The binder covered an exposed strand of its target, a GIY-YIG domain-containing protein, together with a helix on one side and an acidic patch near the C-terminus on the other. It was a nanobody, and all three of its CDR loops reached this surface. Every structure and effect described here comes from prediction rather than measurement, and real binding may differ.

Target sequence: MSYFTYILRCSDDSFYTGSTNDIEKRLHEHNNLKSGAHYTKIRRPVELVYHEVFETMSEARKREYVIKQLTRKEKMILIEDCET

Starting nanobody: DVQLVESGGGLVQAGGSLRVSCAASGRTFKEIAVGWFRQAPGKEREFVAAIIQVLSRTYYADSVKGRFTISRDSAKNTVYLQMNSLKPEDTAVYYCAASSIVRIGRPHRESNYQYWGQGTQVTVSS

Co-folded model of the target and the binder:
């Protein structure tokens, strides 16, 4: 079973970080359904720009917490894999 | 700890077809990115194709679009590159690469792939 930590780019150019066991379903929820997060529902459409794969949800949630503490610049470095 | 093994390379005449395979062993990542790169003699290694299964997306270098098709057999944990209408300039060592960290806008960047195979030779004669 695979688990994911992901980053979305929202319509206002902000980033949203989450975790899930089904990225395709979760992205659909964020863009189209009431079950999406409030943050992304008022900033639709959102686009998947980054994900990491883990073997456990605990690992994915820990990574989600780490990414949420990053500055915007640090998130951009992570997404682009570049040094600036 | 993923090991990648390419196979299916060989000699083929221009206009012919060939399918190369990349099998993964060790720890299995169900939704990793897999890419194909190639290096011709005297040239730098270049991107050929990639597949990001979680989005059902495939990516191709302009030089191979319409001729090459990347696909995956999840039951066999194997990725294929079907190469049609081959040209002498397609002659290269073809490398499979994989990543458990996927940057959606950067499938072509070698630094985004953590695991690499040893390559398989494809030779296209005129």
């Amino acid at each position: 079973m695979s688990y994911f930590t992901y980053i979305l780019r929202c319509s206002d150019d902000s980033f949203y970080t989450g975790s899930t066991n089904d990225i395709e379903k979760r992205l659909h929820e964020h863009n189209n359904l009431k079950s999406g997060a409030h943050y992304t529902k008022i900033r639709r459409p959102v686009e998947l720009v980054y994900h990491e794969v883990f073997e456990t949800m605990s690992e994915a949630r820990k990574r989600e917490y780490v990414i949420k503490q990053l500055t915007r610049k640090e998130k951009m470095i992570l997404i682009e894999d570049c040094e600036t | 700890d993923v090991q990648l093994v390419e196979s299916g390379g060989g000699l083929v005449q221009a206009g012919g077809s060939l399918r190369v395979s990349c099998a993964a062993s060790g720890r299995t990542f169900k939704e990793i990115a897999v890419g194909w790169f190639r290096q011709a003699p005297g040239k730098e290694r270049e991107f050929v194709a990639a597949i990001i299964q979680v989005l059902s997306r495939t990516y191709y270098a302009d030089s191979v679009k319409g001729r090459f098709t990347i696909s995956r057999d999840s039951a066999k944990n194997t990725v294929y590159l079907q190469m049609n209408s081959l040209k002498p300039e397609d002659t290269a060592v073809y490398y499979c690469a994989a990543s458990s960290i996927v940057r959606i806008g950067r499938p072509h960047r070698e630094s985004n792939y953590q695991y690499w195979g040893q390559g398989t030779q494809v030779t296209v004669s005129s």

Numbering runs sequentially along each chain, with no antibody scheme. At the start, CDR3 lay along the target's strand, with Ser100, Val102 and Ile104 forming backbone hydrogen bonds to the target's Val53, His51 and Val49, respectively. Further CDR3 residues, Arg103, Arg106, Arg109 and Ser111, engaged the acidic patch at Glu80 and Asp81. Each variant was built on the baseline, meaning the best design up to that point, and compared with it.

The K30L+E31I+V54G change was predicted to hurt binding badly. In the baseline, CDR1 Lys30 had grazed the target's Ser2, Glu31 had rested against its Phe4, and CDR2 Val54 against its Ile23. The variant could not be placed with confidence, so there were no new contacts to interpret, and no single swap could be blamed.

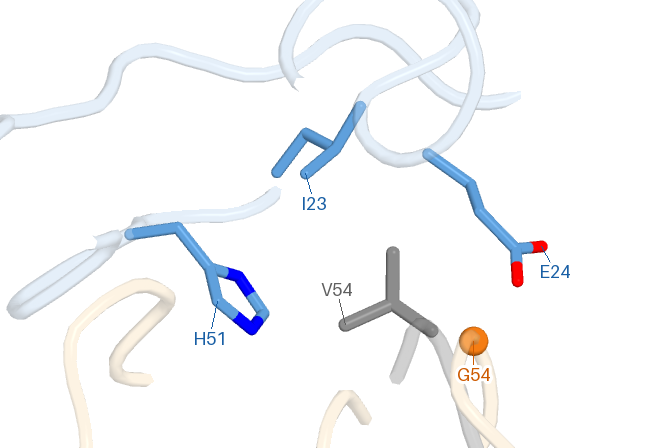
V54G near the target's Ile23, Glu24 and His51, with the variant laid onto the earlier pose; the old side chain is gray, the new one orange and target residues blue. Each close-up shows one of several predicted models, with close polar atoms joined by dashes; some don't hold up in repeat predictions, and the text doesn't count them.

V54G alone was flagged as probably much looser than the baseline, again without a reliable pose. Glycine removes the side chain that had met the target's Ile23 and makes the backbone more flexible. This version of CDR2 may have depended on valine for packing or for shape.

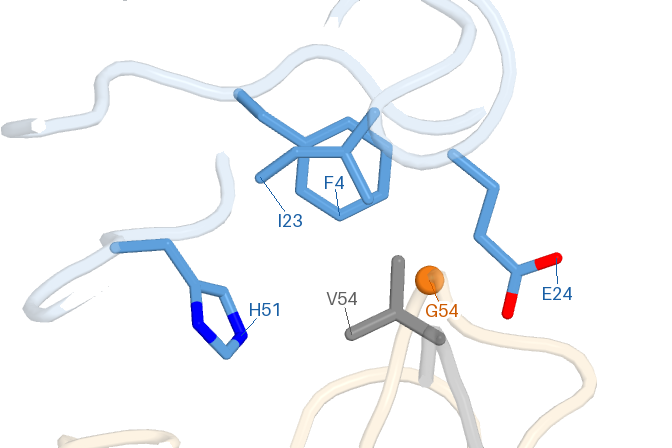
V54G with the target's Phe4, Ile23, Glu24 and His51.

The model indicated that E31D+R103I+N112D greatly weakened the interface, leaving no dependable pose. Arg103 had formed a salt bridge with the target's Asp81, hydrogen bonded to the Leu78 backbone and packed against Tyr50 and Ile79. Isoleucine can make neither polar interaction, and Asp112 introduced a negative charge where asparagine had brushed Asp81. Either could have mattered, as could shortening Glu31.

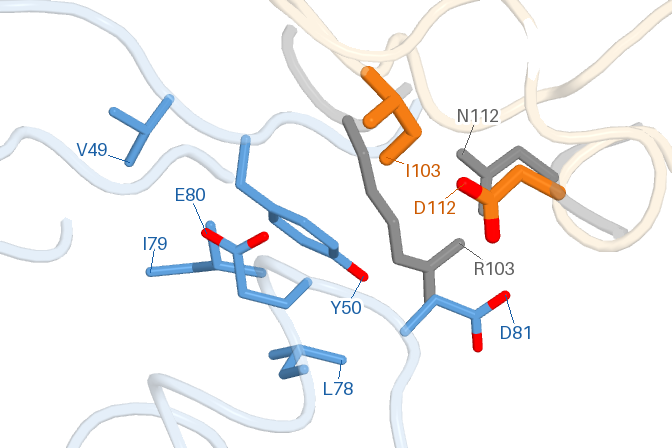
R103I and N112D near the target's Tyr50 and Leu78 to Asp81, with the variant laid onto the earlier pose.

The V102L+R106K+R109H variant was expected to bind far less tightly than the baseline, and its position was also uncertain. Val102 had sat against the target's His51, Arg106 had formed a salt bridge with Glu80, and Arg109 had bonded to the backbone of Glu80 and Asp81. Lysine and histidine offer fewer hydrogen bond donors than arginine, and leucine favors strands less than valine, but these possible costs were not separated.

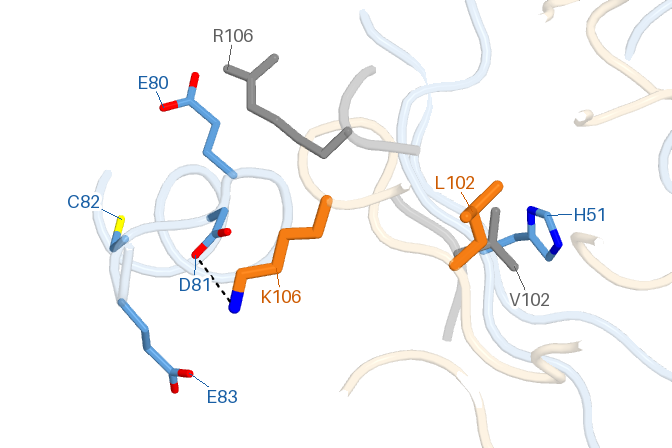
V102L and R106K with the target's His51, Glu80 and Asp81.

The P107L change was predicted to help binding greatly, and it became the baseline. Neither proline nor leucine at this CDR3 position made steady contact with the target. The gains appeared in CDR2, where Val54 now met the target's Phe4 and Leu55 its Glu24. Releasing proline's backbone constraint may have let the nanobody settle differently, though the contacts alone did not explain so large an effect.

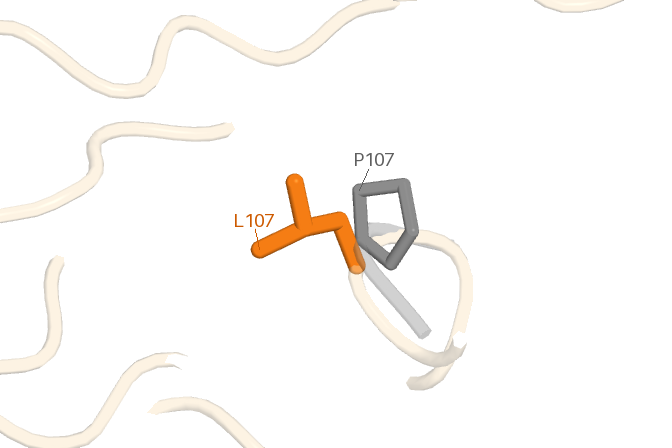
P107L, with no target residue close enough to be drawn.

R106I+R109K came out as probably looser than the new baseline. Arg106, which in that design hydrogen bonded to the backbone of the target's Glu80, gave way to an isoleucine that only packed against it. Lys109 lost the light touch arginine had made there, and the binder's Leu55 came off the target's Leu48. Trading a charged donor for hydrocarbon beside an acidic patch plausibly contributed.

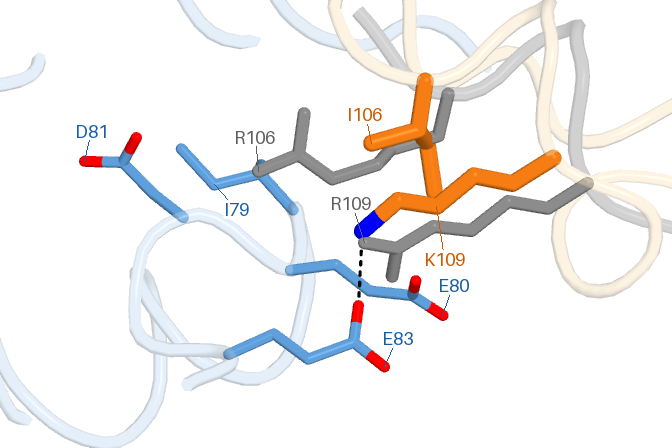
R106I and R109K with the target's Ile79, Glu80, Asp81 and Glu83.

According to the model, I32N+I52D+N112Q greatly strengthened the interface, and all three swaps were carried forward. The isoleucines, in CDR1 and CDR2, had only skimmed the target's Val53 and His51, respectively. Asn32 and Asp52 both hydrogen bonded to His51, and Asn32 also packed against Val53. Gln112 just reached the target's Asp81, while the binder's Val54 gained contact with His51 and Arg103 left Tyr50. A histidine ring can both donate and accept hydrogen bonds, which probably made polar neighbors a better match.

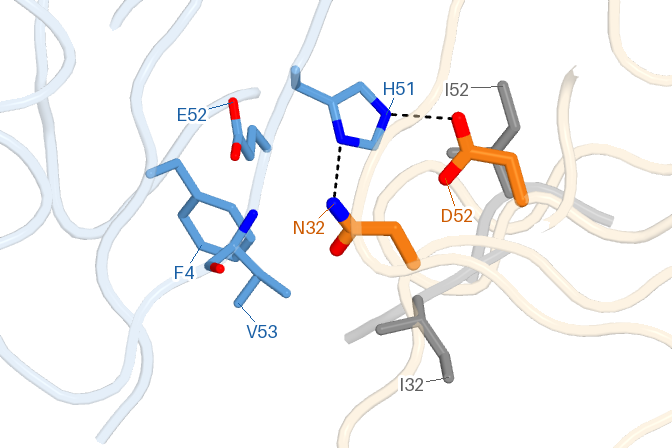
I32N and I52D with the target's Phe4, His51, Glu52 and Val53.

The D52I variant was computed to bind less tightly than the baseline. Restoring isoleucine removed a hydrogen bond to the target's His51 and cost Val54 its packing there, although Arg103 regained Tyr50. This reversal isolated Asp52 as a contributor to the preceding gain, without showing that it accounted for all of it.

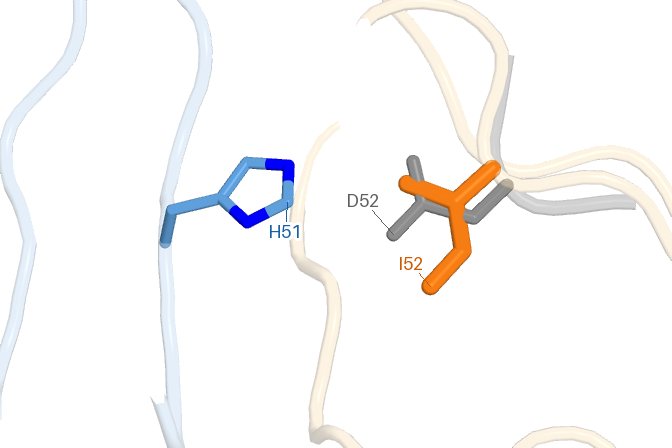
D52I with the target's His51.

The K30Q+V102H+S111H change was predicted to hurt binding severely. His102 kept the backbone bond and packing with the target's His51 and even added a hydrogen bond. However, His111 lost serine's bond to Asp81, and Gln30 lost lysine's faint contacts with Ser2 and Val53. These modest shifts did not clearly explain the drop, but an extra hydrogen bond was evidently no guarantee of improvement.

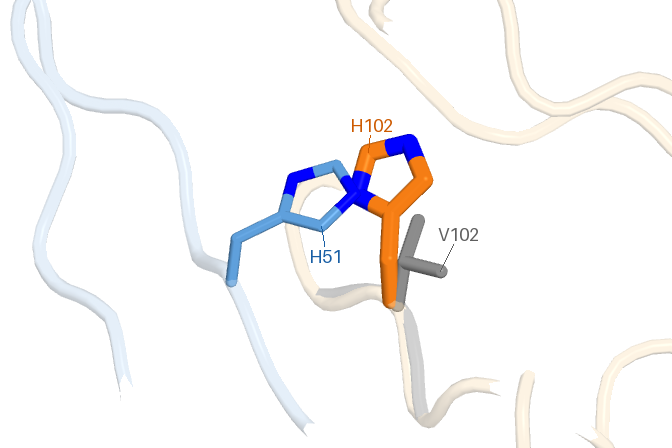
V102H with the target's His51.

R103N was flagged as likely to be far looser than the baseline. Asparagine still packed against the target's Ile79, but lost the salt bridge to Asp81 and the bond to the Leu78 backbone. The binder's Arg109 and Ser111 also lost their bonds to Glu80 and Asp81. This single swap suggested that arginine's reach and charge held the surrounding loop against the acidic patch.

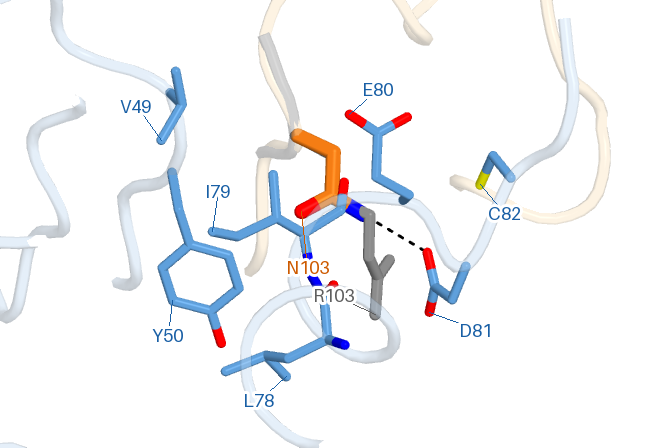
R103N with the target's Tyr50 and Leu78 to Cys82.

In the model, S111N left the interface about as strong as before, and serine stayed. Asparagine gave up the hydrogen bond to the target's Asp81 and found no steady replacement. That bond therefore seemed to be worth little, perhaps because water could substitute for it.

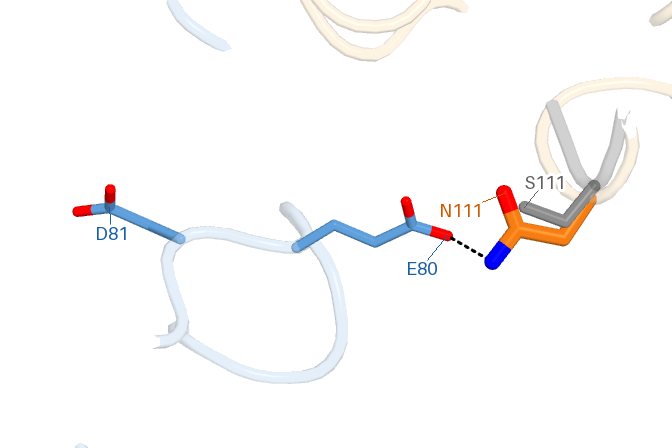
S111N with the target's Glu80 and Asp81.

The K30L+I104P variant was expected to bind much less tightly than the baseline, and its pose shifted. Ile104 had packed against the target's Leu48 and Val49 and paired with the Val49 backbone, whereas Pro104 sat against Glu52. Arg103 lost its salt bridge to Asp81, and Arg109 its bond to Glu80. Proline lacks a backbone NH and fits strands poorly, making it the likelier cause, though Leu30 also lost its slight target contacts.

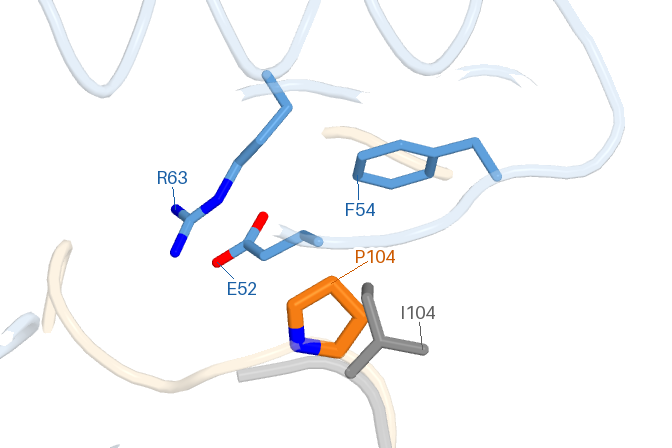
I104P with the target's Glu52, Phe54 and Arg63, and the old binder laid onto the new pose.

The R103F+I104W change was predicted to do heavy damage to binding, and no credible pose emerged. Phenylalanine could not supply arginine's salt bridge to the target's Asp81, while tryptophan may have been too bulky for the site on Leu48 and Val49. The outcome agreed with the other Arg103 replacements, but did not test tryptophan independently.

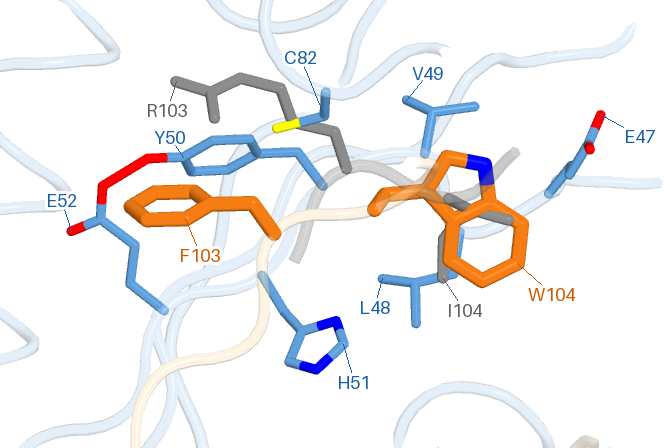
I104W and R103F with the target's Glu47 to Glu52 and Cys82.

N32R+L55T+I104F registered as probably far looser than the baseline. Phe104 kept isoleucine's contacts and also reached the target's His51. Arg32, however, lost the hydrogen bond to His51 and only grazed Val53, while Thr55 rested on Glu24 where leucine had covered Leu48. At the acidic patch, Arg106 gained a bond to the Glu80 backbone as Arg109 lost one. The losses in CDR1 and CDR2 may have outweighed any benefit from the larger ring.

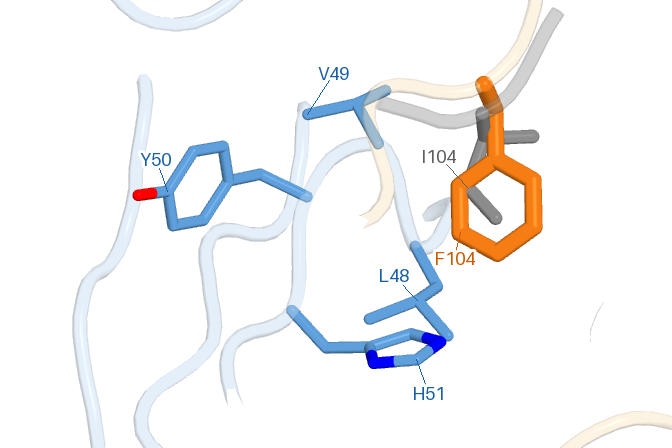
I104F with the target's Leu48, Val49, Tyr50 and His51.

The model suggested that E31I+V54G strengthened the interface, and the pair entered the baseline. Glu31 by then had no steady target contact, and isoleucine lightly touched Val53. Gly54 gave up valine's packing on the target's Phe4, Ile23 and His51, but the binder's Leu55 moved onto Ile23, Phe29 onto Glu55 and Arg103 back onto Tyr50.

Both swaps had appeared in a poorly rated variant of the starting design, and V54G had also fared badly alone. The intervening changes, perhaps the new bonds to His51, may have made valine dispensable and let its removal bring neighbors closer. The separate share of each swap remained unknown.

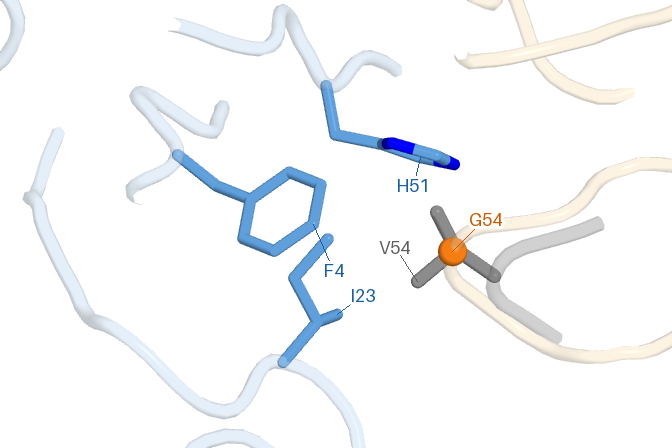
V54G with the target's Phe4, Ile23 and His51.

The S100P+S111A variant was computed to bind about as tightly as the baseline and was not kept. Pro100 preserved the backbone bond to the target's Val53, presumably through its carbonyl, which proline retains. Ala111 could not hydrogen bond to Asp81, again suggesting that this bond was optional.

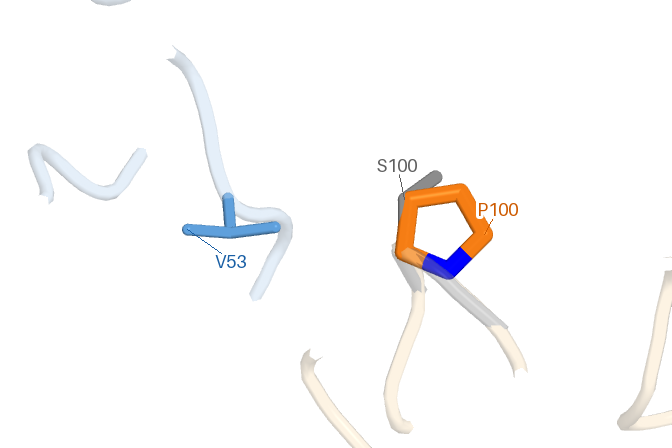
S100P with the target's Val53.

The V102A change was predicted to be neutral for binding, so valine remained. Alanine kept both the backbone bond and the packing with the target's His51. Arg103 gained a salt bridge and packing with Glu80, while its packing on Asp81 and Ser111's bond there were lost. Backbone pairing appeared to matter more at position 102 than valine's extra bulk.

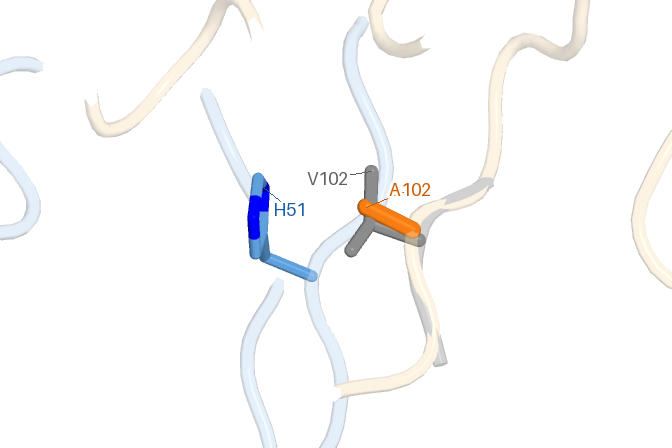
V102A with the target's His51.

The best design overall carried E31I+I32N+I52D+V54G+P107L+N112Q. It was predicted to bind far better than the starting nanobody, with a confidently modelled interface.

Final nanobody: DVQLVESGGGLVQAGGSLRVSCAASGRTFKINAVGWFRQAPGKEREFVAAIDQGLSRTYYADSVKGRFTISRDSAKNTVYLQMNSLKPEDTAVYYCAASSIVRIGRLHRESQYQYWGQGTQVTVSS

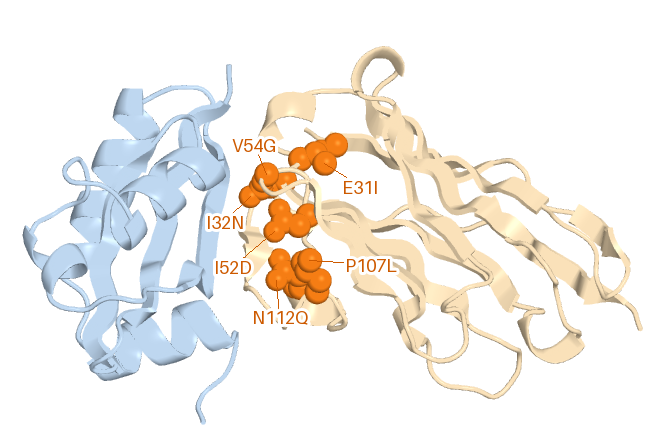
The final complex, with the target pale blue, the binder pale orange and side chains that differ from the start shown as orange spheres.

For this target, the predictions favored a CDR3 that paired with the backbone of Val49, His51 and Val53 through binder positions 104, 102 and 100. Valine or alanine served at 102, with Ile101 covering the target's Tyr50 and Glu52, and Ile104 its Leu48 and Val49. The acidic patch called for a long, positive side chain at 103, and variants that replaced the arginines at 106 and 109 also fared worse. The target's His51 favored short polar partners, Asp52 most clearly and probably Asn32, while the binder's Leu55 provided hydrophobic cover for Ile23 and Leu48.

Leucine was preferred to proline at 107 despite making no steady contact, and Ser111 was replaceable. The predictions argued against removing Arg103, returning isoleucine to position 52 and, less certainly, placing proline or large rings at 104. Glycine at 54 was favored only alongside Ile31 in the already improved design, so a swap rejected early can deserve another test once its surroundings have changed.